Mutating a minibinder against an archaeal shikimate kinase

A phenylalanine on a loop, followed directly by a methionine, marked the binding site on shikimate kinase from a Candidatus Bathyarchaeota archaeon. A helical, 74-residue minibinder was mutated against this site. All structures were computed, and every verdict on binding was a prediction drawn from a modelled interface, not a measurement.

Target sequence: MEGSDLNIAIFGFMGVGKSSVGRLVAEALNMKFVDLDDTIVAAVGKGIPAIFRERGEAGFRELEKEVTGRITALKNVVIACGGGTVLDEDNLEALRGNCRMILLTADPKTILERVEINGDTRPLLGGEEKVEPITRLLRQRKTRYYEAADKVVDTSEKTQALVAREIIEYIAGVNE

Starting binder: SDDEYAEYAAGYLLRALIRAMKEGDTASAEELLEQFLDIIKDLVDGDEYEEFKEALEEFAEKHGLESIAARLRR

Here is the predicted structure of the unmutated complex.
Amino acid sequence: MEGSDLNIAIFGFMGVGKSSVGRLVAEALNMKFVDLDDTIVAAVGKGIPAIFRERGEAGFRELEKEVTGRITALKNVVIACGGGTVLDEDNLEALRGNCRMILLTADPKTILERVEINGDTRPLLGGEEKVEPITRLLRQRKTRYYEAADKVVDTSEKTQALVAREIIEYIAGVNE
Amino acid sequence: SDDEYAEYAAGYLLRALIRAMKEGDTASAEELLEQFLDIIKDLVDGDEYEEFKEALEEFAEKHGLESIAARLRR
Repeated sequence: MEGSDLNIAIFGFMGVGKSSVGRLVAEALNMKFVDLDDTIVAAVGKGIPAIFRERGEAGFRELEKEVTGRITALKNVVIACGGGTVLDEDNLEALRGNCRMILLTADPKTILERVEINGDTRPLLGGEEKVEPITRLLRQRKTRYYEAADKVVDTSEKTQALVAREIIEYIAGVNE
Repeated sequence: SDDEYAEYAAGYLLRALIRAMKEGDTASAEELLEQFLDIIKDLVDGDEYEEFKEALEEFAEKHGLESIAARLRR
């Protein structure tokens, strides 16, 4: 039961393999695995776009902050979170205070390939097809992601096992 | 924040778009493509935006969606 006090947060853009890699890391390090988005969905019984539609941004952020606070208070967990999670300053501070922050990246072709595979094997939750138009200017997220990360792992053209191994090796080096 | 909503919206739009293209639902795919490109254009840098368009063009060609592939070449 090595690494019992270590938490690991894995984040990144959609399709980079956060949950799959996170499960492998958790298994290898004998840690628990938690997917933050799945936890929010399970708590409300609705997909995240539907939550935004019904409760607005403020309502979603309230739920996300509550779930993030509970999960980061745990010990010995690997947390897979959405890339959007770390863009909220309160969530980022909560995660960074208790977790090693691992950013996964992938090129767009890799992202599409992974979305194609997962979309074939997993049903979508209701409401995902109805997303409100976005009319506001967005700031460059890439810089904010890299600033949040303790370690960046490019997953392009790598197996999930190789990606997990890179994370595990990083964690072993940090814990010295 | 608005960046967090955009990130989630982009992800769900992409899944819906890929499904529509695989099913040959050209009308839905065209509408979802417009929405996805509008969001991703502001969410990523210009190089990543063009890489997404290239990846989507290849995917559209793979599934026989000529009108969509042609649109993405522009």

Each step was compared with the parent sequence, the best design up to that point. Mutated residues belonged to the binder, and the partners they touched belonged to the target.

Step 1. D2R, E4R and L56A replaced Asp2, which bridged to Arg136 and lay near Glu57; Glu4, near Glu64 and Asp88; and Leu56, which rested on Leu112. Their predicted effect was to reduce binding greatly. No reliable complex emerged, so the cause could not be traced.

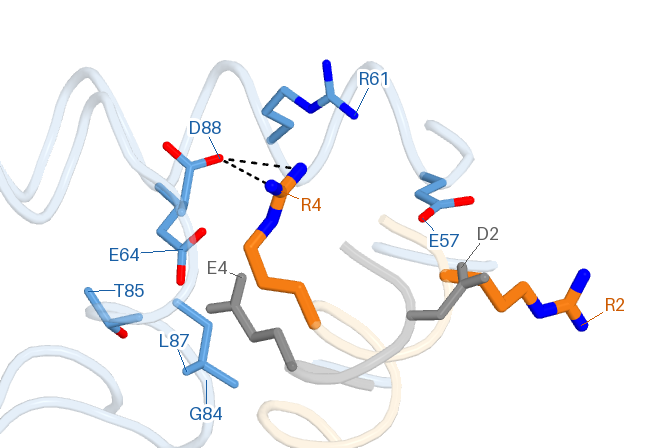
E4R and D2R near target Glu57, Arg61, Glu64 and Asp88, with old side chains gray, new ones orange and target residues blue. Dashes in these pictures mark polar contacts in a single prediction; the text follows the consensus of the predictions, so the two can differ.

Step 2. E58R reversed the charge of Glu58, which grazed Lys109. The model suggested that the binder might well bind just as before, and the parent was retained. Arg58 found no steady partner, so this peripheral position probably contributed little.

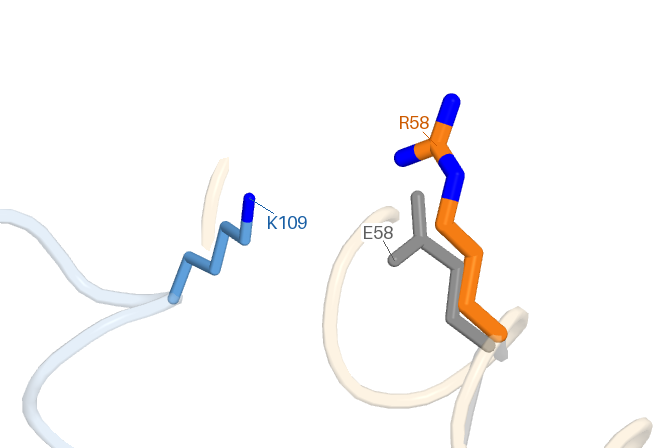
E58R beside target Lys109.

Step 3. A10Y, R15I and V44L altered Ala10, which lay against Met14; Arg15, which brushed Val115 and Leu124; and Val44, which touched Phe13. The computed effect was unfavorable for binding. The binder could not be placed with confidence. Tyrosine may have crowded the space alanine had occupied, but it was not tested alone.

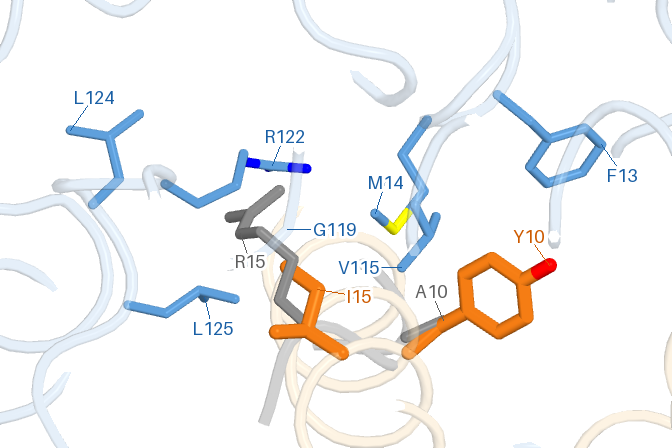
R15I and A10Y near target Phe13, Met14, Val115 and Leu124.

Step 4. H63Y replaced His63, in the third helix, which scarcely reached Glu116. The complex was predicted to be tighter, and the variant became the parent. Tyr63 packed against Glu116 and hydrogen-bonded to it, while binder Lys22 gained a hydrogen bond to that glutamate's backbone. Tyrosine's longer reach probably turned a glancing contact into a useful one.

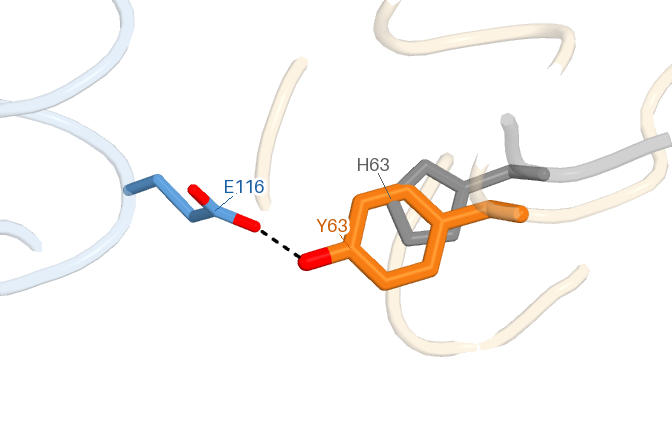
H63Y beside target Glu116.

Step 5. E4Y replaced Glu4, which packed on Gly84 near the like charges of Glu64 and Asp88. The prediction for binding was a loss. Tyr4 touched Phe52, Glu57, Phe60 and Arg61 and hydrogen-bonded to Glu64, but binder Ser1 and Tyr5 lost hydrogen bonds to the target. Accommodating the ring may have disturbed the start of the first helix.

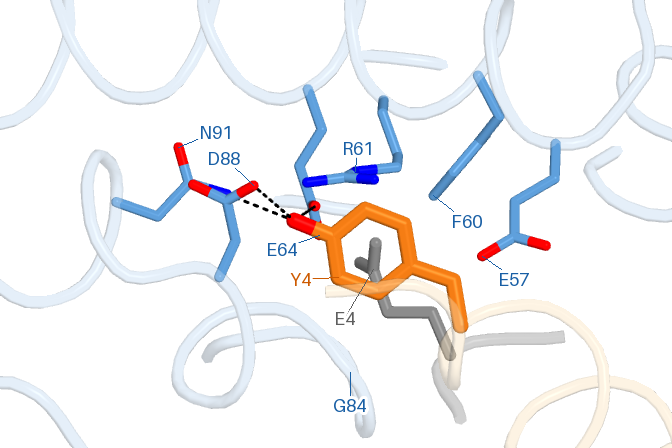
E4Y among target Glu57, Phe60, Arg61 and Glu64.

Step 6. A6K, A9R and A55Y enlarged three alanines: Ala6 grazed Ile134 and Leu138, Ala9 grazed Val131 and Ile134, and Ala55 sat against Lys109. Together they reduced predicted binding sharply. No dependable binding mode was found. Long, charged side chains plausibly suited the hydrophobic partners poorly.

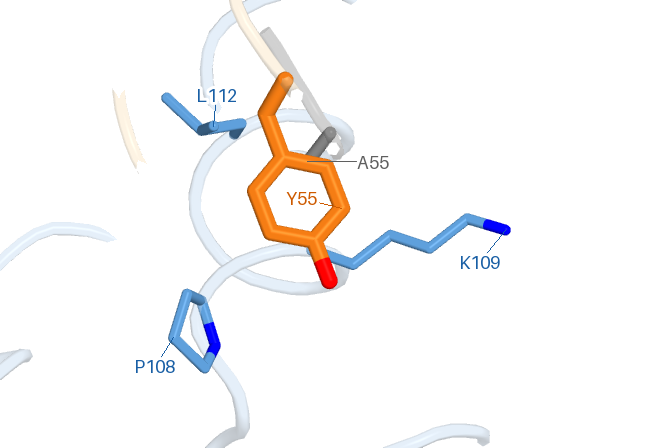
A55Y near target Pro108, Lys109 and Leu112.

Step 7. D3M, E7S and I39L changed Asp3, which touched Leu138 and bridged to Arg144; Glu7, which packed on Phe13, Gly83 and Gly84 and hydrogen-bonded to Tyr145; and Ile39, which touched Ile134. This binder was expected to bind far less avidly. Met3 found Leu87, Leu137 and Leu138, but Ser7 kept only Gly83 and Leu39 merely brushed Leu138. The new hydrophobic contacts apparently could not offset the lost polar bonds and packing.

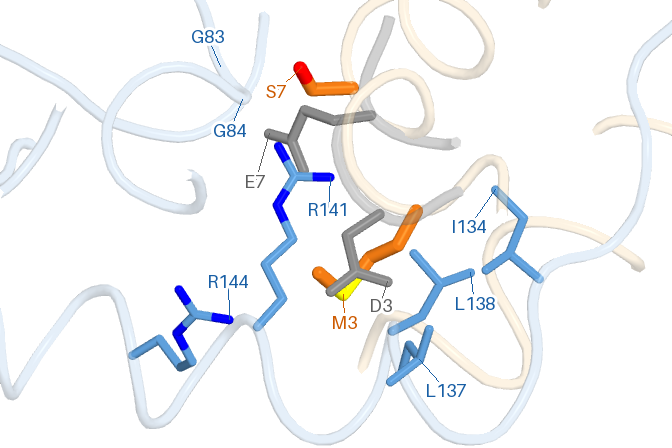
E7S and D3M near target Gly83, Leu137, Leu138 and Arg144.

Step 8. E7L, D38K and E51M replaced Glu7 again, along with Asp38, which had no steady partner, and Glu51, which touched Pro108. The modelled effect on binding was unfavorable. Lys38 grazed Pro133 and Met51 kept Pro108. Leu7 packed on Phe13 and Arg141 but could not hydrogen-bond to Tyr145. Serine had also lost that bond, suggesting that position 7 needed both length and a polar tip.

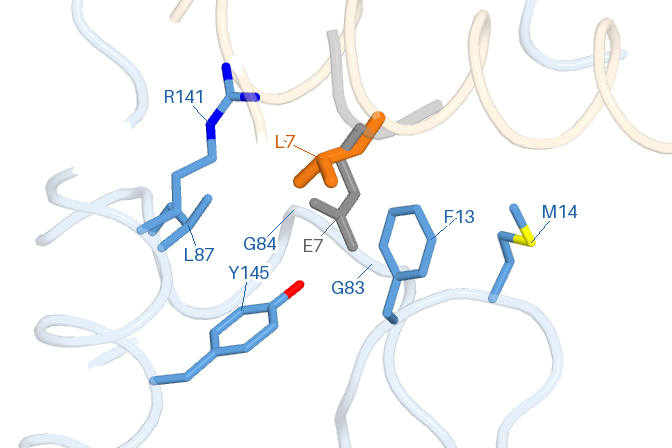
E7L near target Phe13, Arg141 and Tyr145.

Step 9. D3E, Y5E and D42G altered Asp3, paired with Arg144; Tyr5, which touched Phe52, Glu132 and Ile134; and Asp42, paired with Arg139. The predicted complex was tighter, and all three mutations were carried forward. Glu3 took over the salt bridge to Arg139, Glu5 still packed on Phe52, and Gly42 lay lightly against target residues 138–140. Glycine may have made room for that loop, but the contacts did not clearly explain the gain.

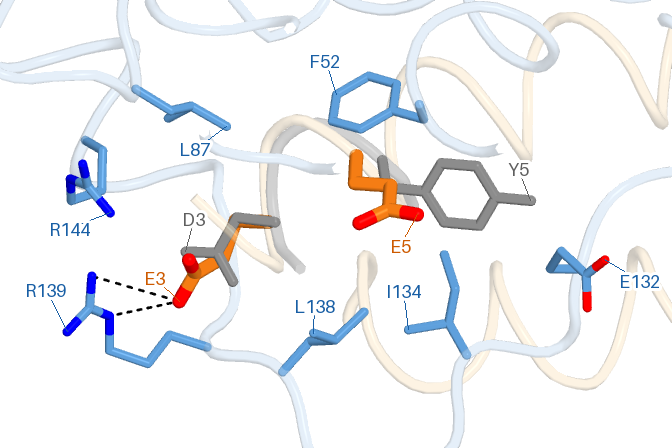
D3E and Y5E near target Phe52, Ile134, Arg139 and Arg144.

Step 10. A6G, L13M and E31K changed Ala6, now against Leu138; Leu13, against Val131; and Glu31, which brushed Lys130. The computed result was a large loss of binding. Met13 kept Val131, whereas Gly6 and Lys31 had no steady partners. Glycine may have both removed packing and loosened the first helix.

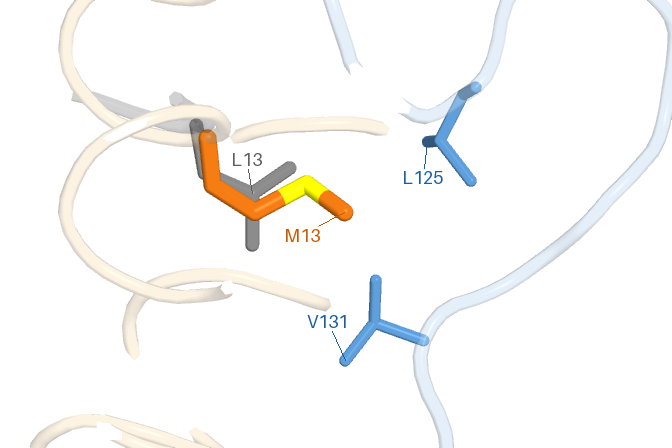
L13M near target Leu125 and Val131.

Step 11. D2W, K22Y and D45M replaced Asp2 and Asp45, which bridged to Arg136 and Lys142, and Lys22, which hydrogen-bonded to the backbone of Glu116. They cut predicted binding severely. The binder's position was uncertain, although removing two salt bridges was a plausible cause.

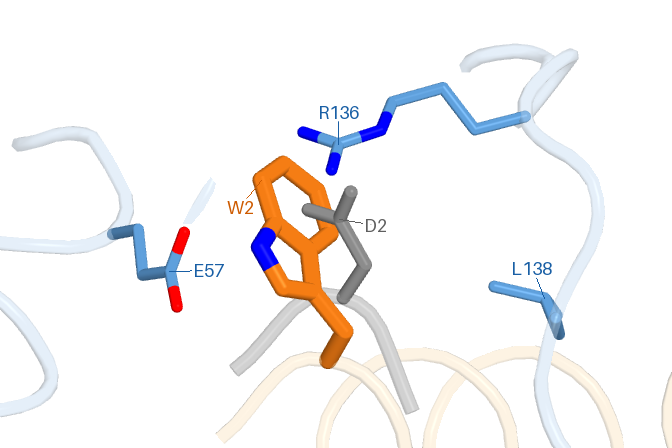
D2W, laid onto the earlier design's pose, near target Glu57, Arg136 and Leu138.

Step 12. D2G, E4Y and F52W changed Asp2, paired with Arg136; Glu4, against Gly84; and the binder's own Phe52, against Phe13, Pro108 and Leu112. By the model, this variant might well bind less avidly. Trp52 reached Ile111 and Tyr4 hydrogen-bonded to Glu64 and Asn91, but the Arg136 bridge vanished. As in step 5, Tyr4 came with a lost bond between binder Ser1 and target Glu57, hinting at the same disturbance.

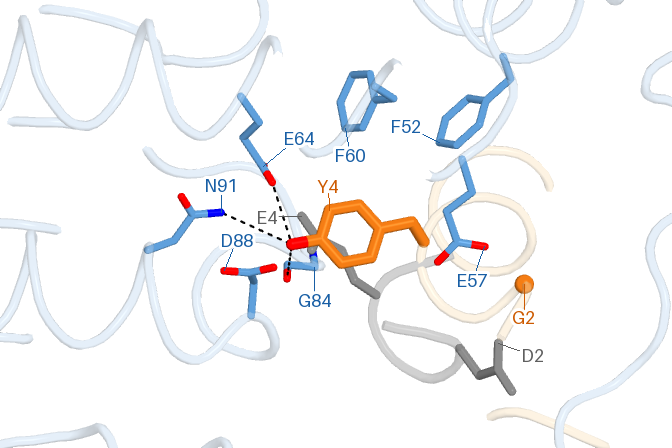
E4Y and D2G near target Glu57, Phe60, Glu64 and Asn91.

Step 13. L14A, R19M and K62R altered Leu14, which packed on Met14, Leu112 and Val115; Arg19, which had no steady partner; and Lys62, paired with Glu116. The predicted effect was strongly unfavorable for binding. Arg62 preserved the salt bridge and Met19 stayed free, but Ala14 only grazed Leu112 and the binder shifted. Lost hydrophobic bulk was the likeliest explanation.

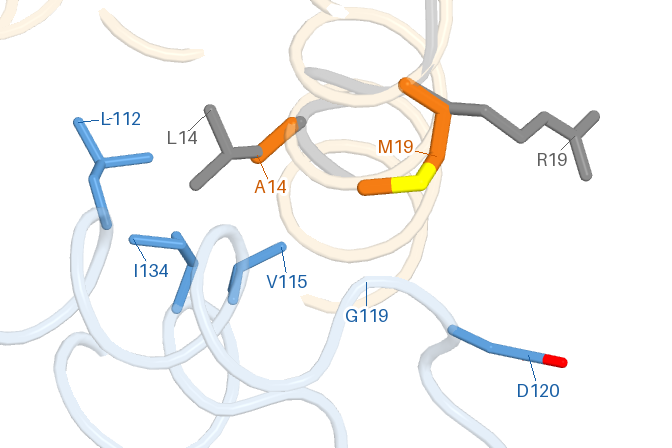
L14A and R19M, with the old binder laid onto the new pose, near target Leu112, Val115 and Asp120.

Step 14. A9L, F52W and F59M replaced Ala9, which grazed Val131 and Ile134; binder Phe52, against Phe13, Pro108 and Leu112; and Phe59, against Leu112, Glu113 and Glu116. The modelled complex was tighter, and this variant became the parent. Leu9 packed on Pro49 and Val131, Trp52 added Ile111, and Met59 kept Leu112 and Glu116. Better filling of hydrophobic surfaces probably helped, although no single mutation could be credited.

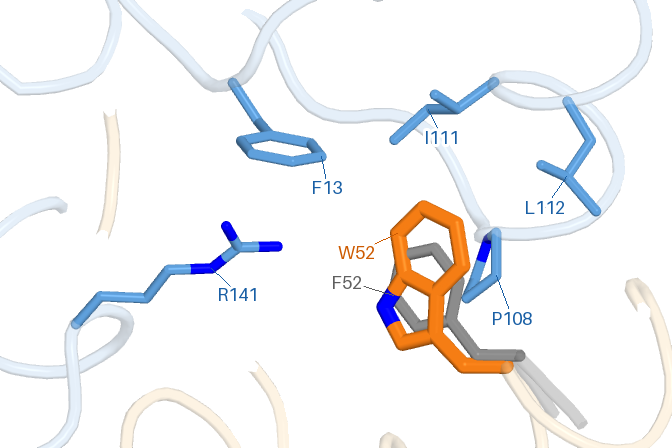
F52W among target Phe13, Pro108, Ile111 and Leu112.

Step 15. Y8N replaced Tyr8, which hydrogen-bonded to Asp37 and Thr85 and packed on Ile48, Phe52, Phe60, Gly82 and Gly84. The call was a predicted loss of binding. Asn8 touched only Phe52, and was presumably too short to fill the pocket or reach its polar groups.

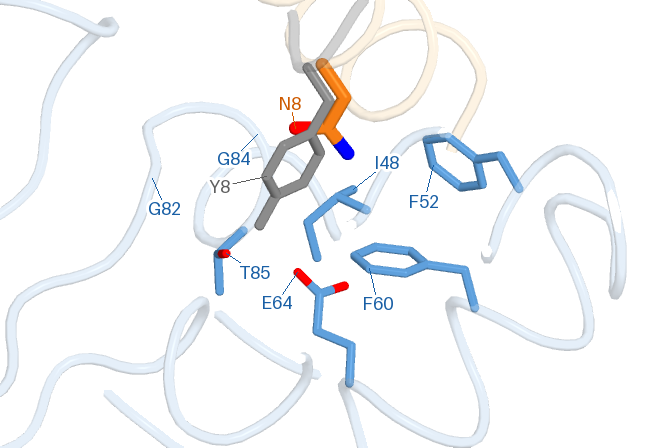
Y8N near target Ile48, Phe52, Phe60 and Thr85.

Step 16. E3R, E7P and R15Q changed Glu3, which touched Leu87, Leu138 and Arg139; Glu7, bonded to Arg141 and Tyr145; and Arg15, which lay on Met14, Asp120 and Leu124. Computed binding fell steeply. The binder moved, leaving Pro7 against Thr135 and the other two residues with only glancing contacts. Proline may have distorted the helix, and Arg3 may have been repelled by the target's arginines.

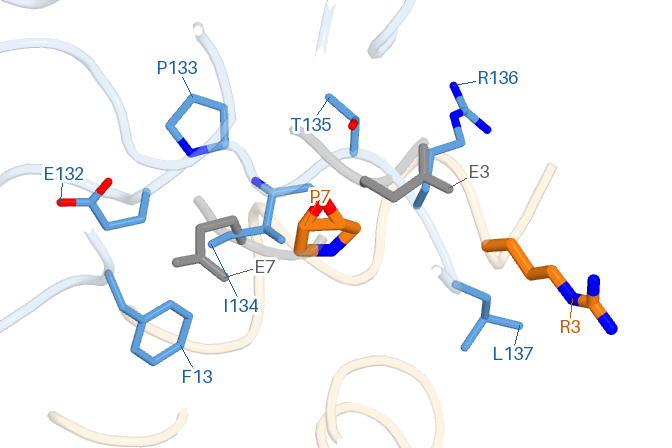
E7P and E3R near target Phe13, Thr135 and Arg136.

Step 17. E5Q, I40L and E48Q replaced Glu5, against Phe52; Ile40, which brushed Arg141; and Glu48, which bridged to Arg141. The binder was expected to bind less avidly. Gln5 kept Phe52 and Leu40 grazed Phe13, but Gln48 had no steady partner and binder Glu3 lost Arg139. Weaker pairing with the arginines was a likely reason.

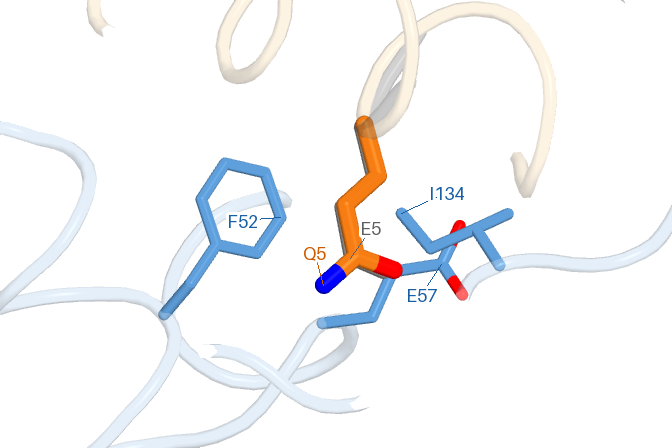
E5Q near target Phe52, Glu57 and Ile134.

The best design came from step 14 and carried D3E, Y5E, A9L, D42G, F52W, F59M and H63Y. Its interface was modelled with confidence, and it was predicted to bind far better than the starting binder.

Final binder: SDEEEAEYLAGYLLRALIRAMKEGDTASAEELLEQFLDIIKGLVDGDEYEEWKEALEEMAEKYGLESIAARLRR

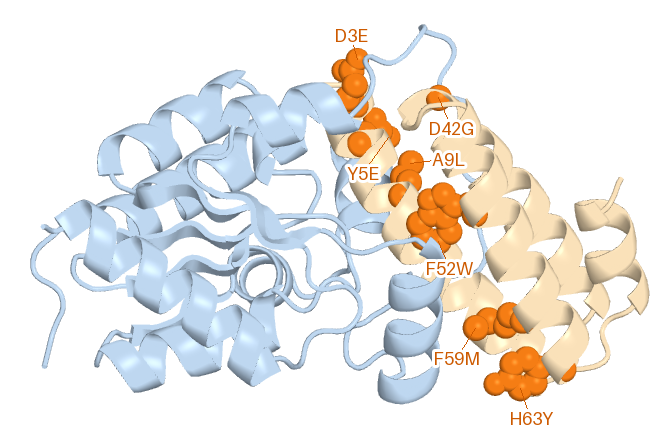
The final complex, with the target pale blue, the binder pale orange and side chains that differ from the start shown as orange spheres.

The predictions favored tyrosine at binder position 8, filling the pocket by target Phe52 and Phe60, and at position 63, bonding to target Glu116. Evidence from grouped mutations also favored glutamate at 7, reaching target Arg141 and Tyr145, and acidic residues at 2, 3 and 48, facing the target's arginines. Hydrophobic side chains at 9, 14, 52 and 59 suited the target's Val131 and its Phe13–Leu112 surface. The predictions disfavored tyrosine at 4, despite its many contacts, and a short side chain at 8. Less certainly, they argued against shrinking position 14, placing glycine or proline in the first helix, and adding positive charge along that helix's binding face.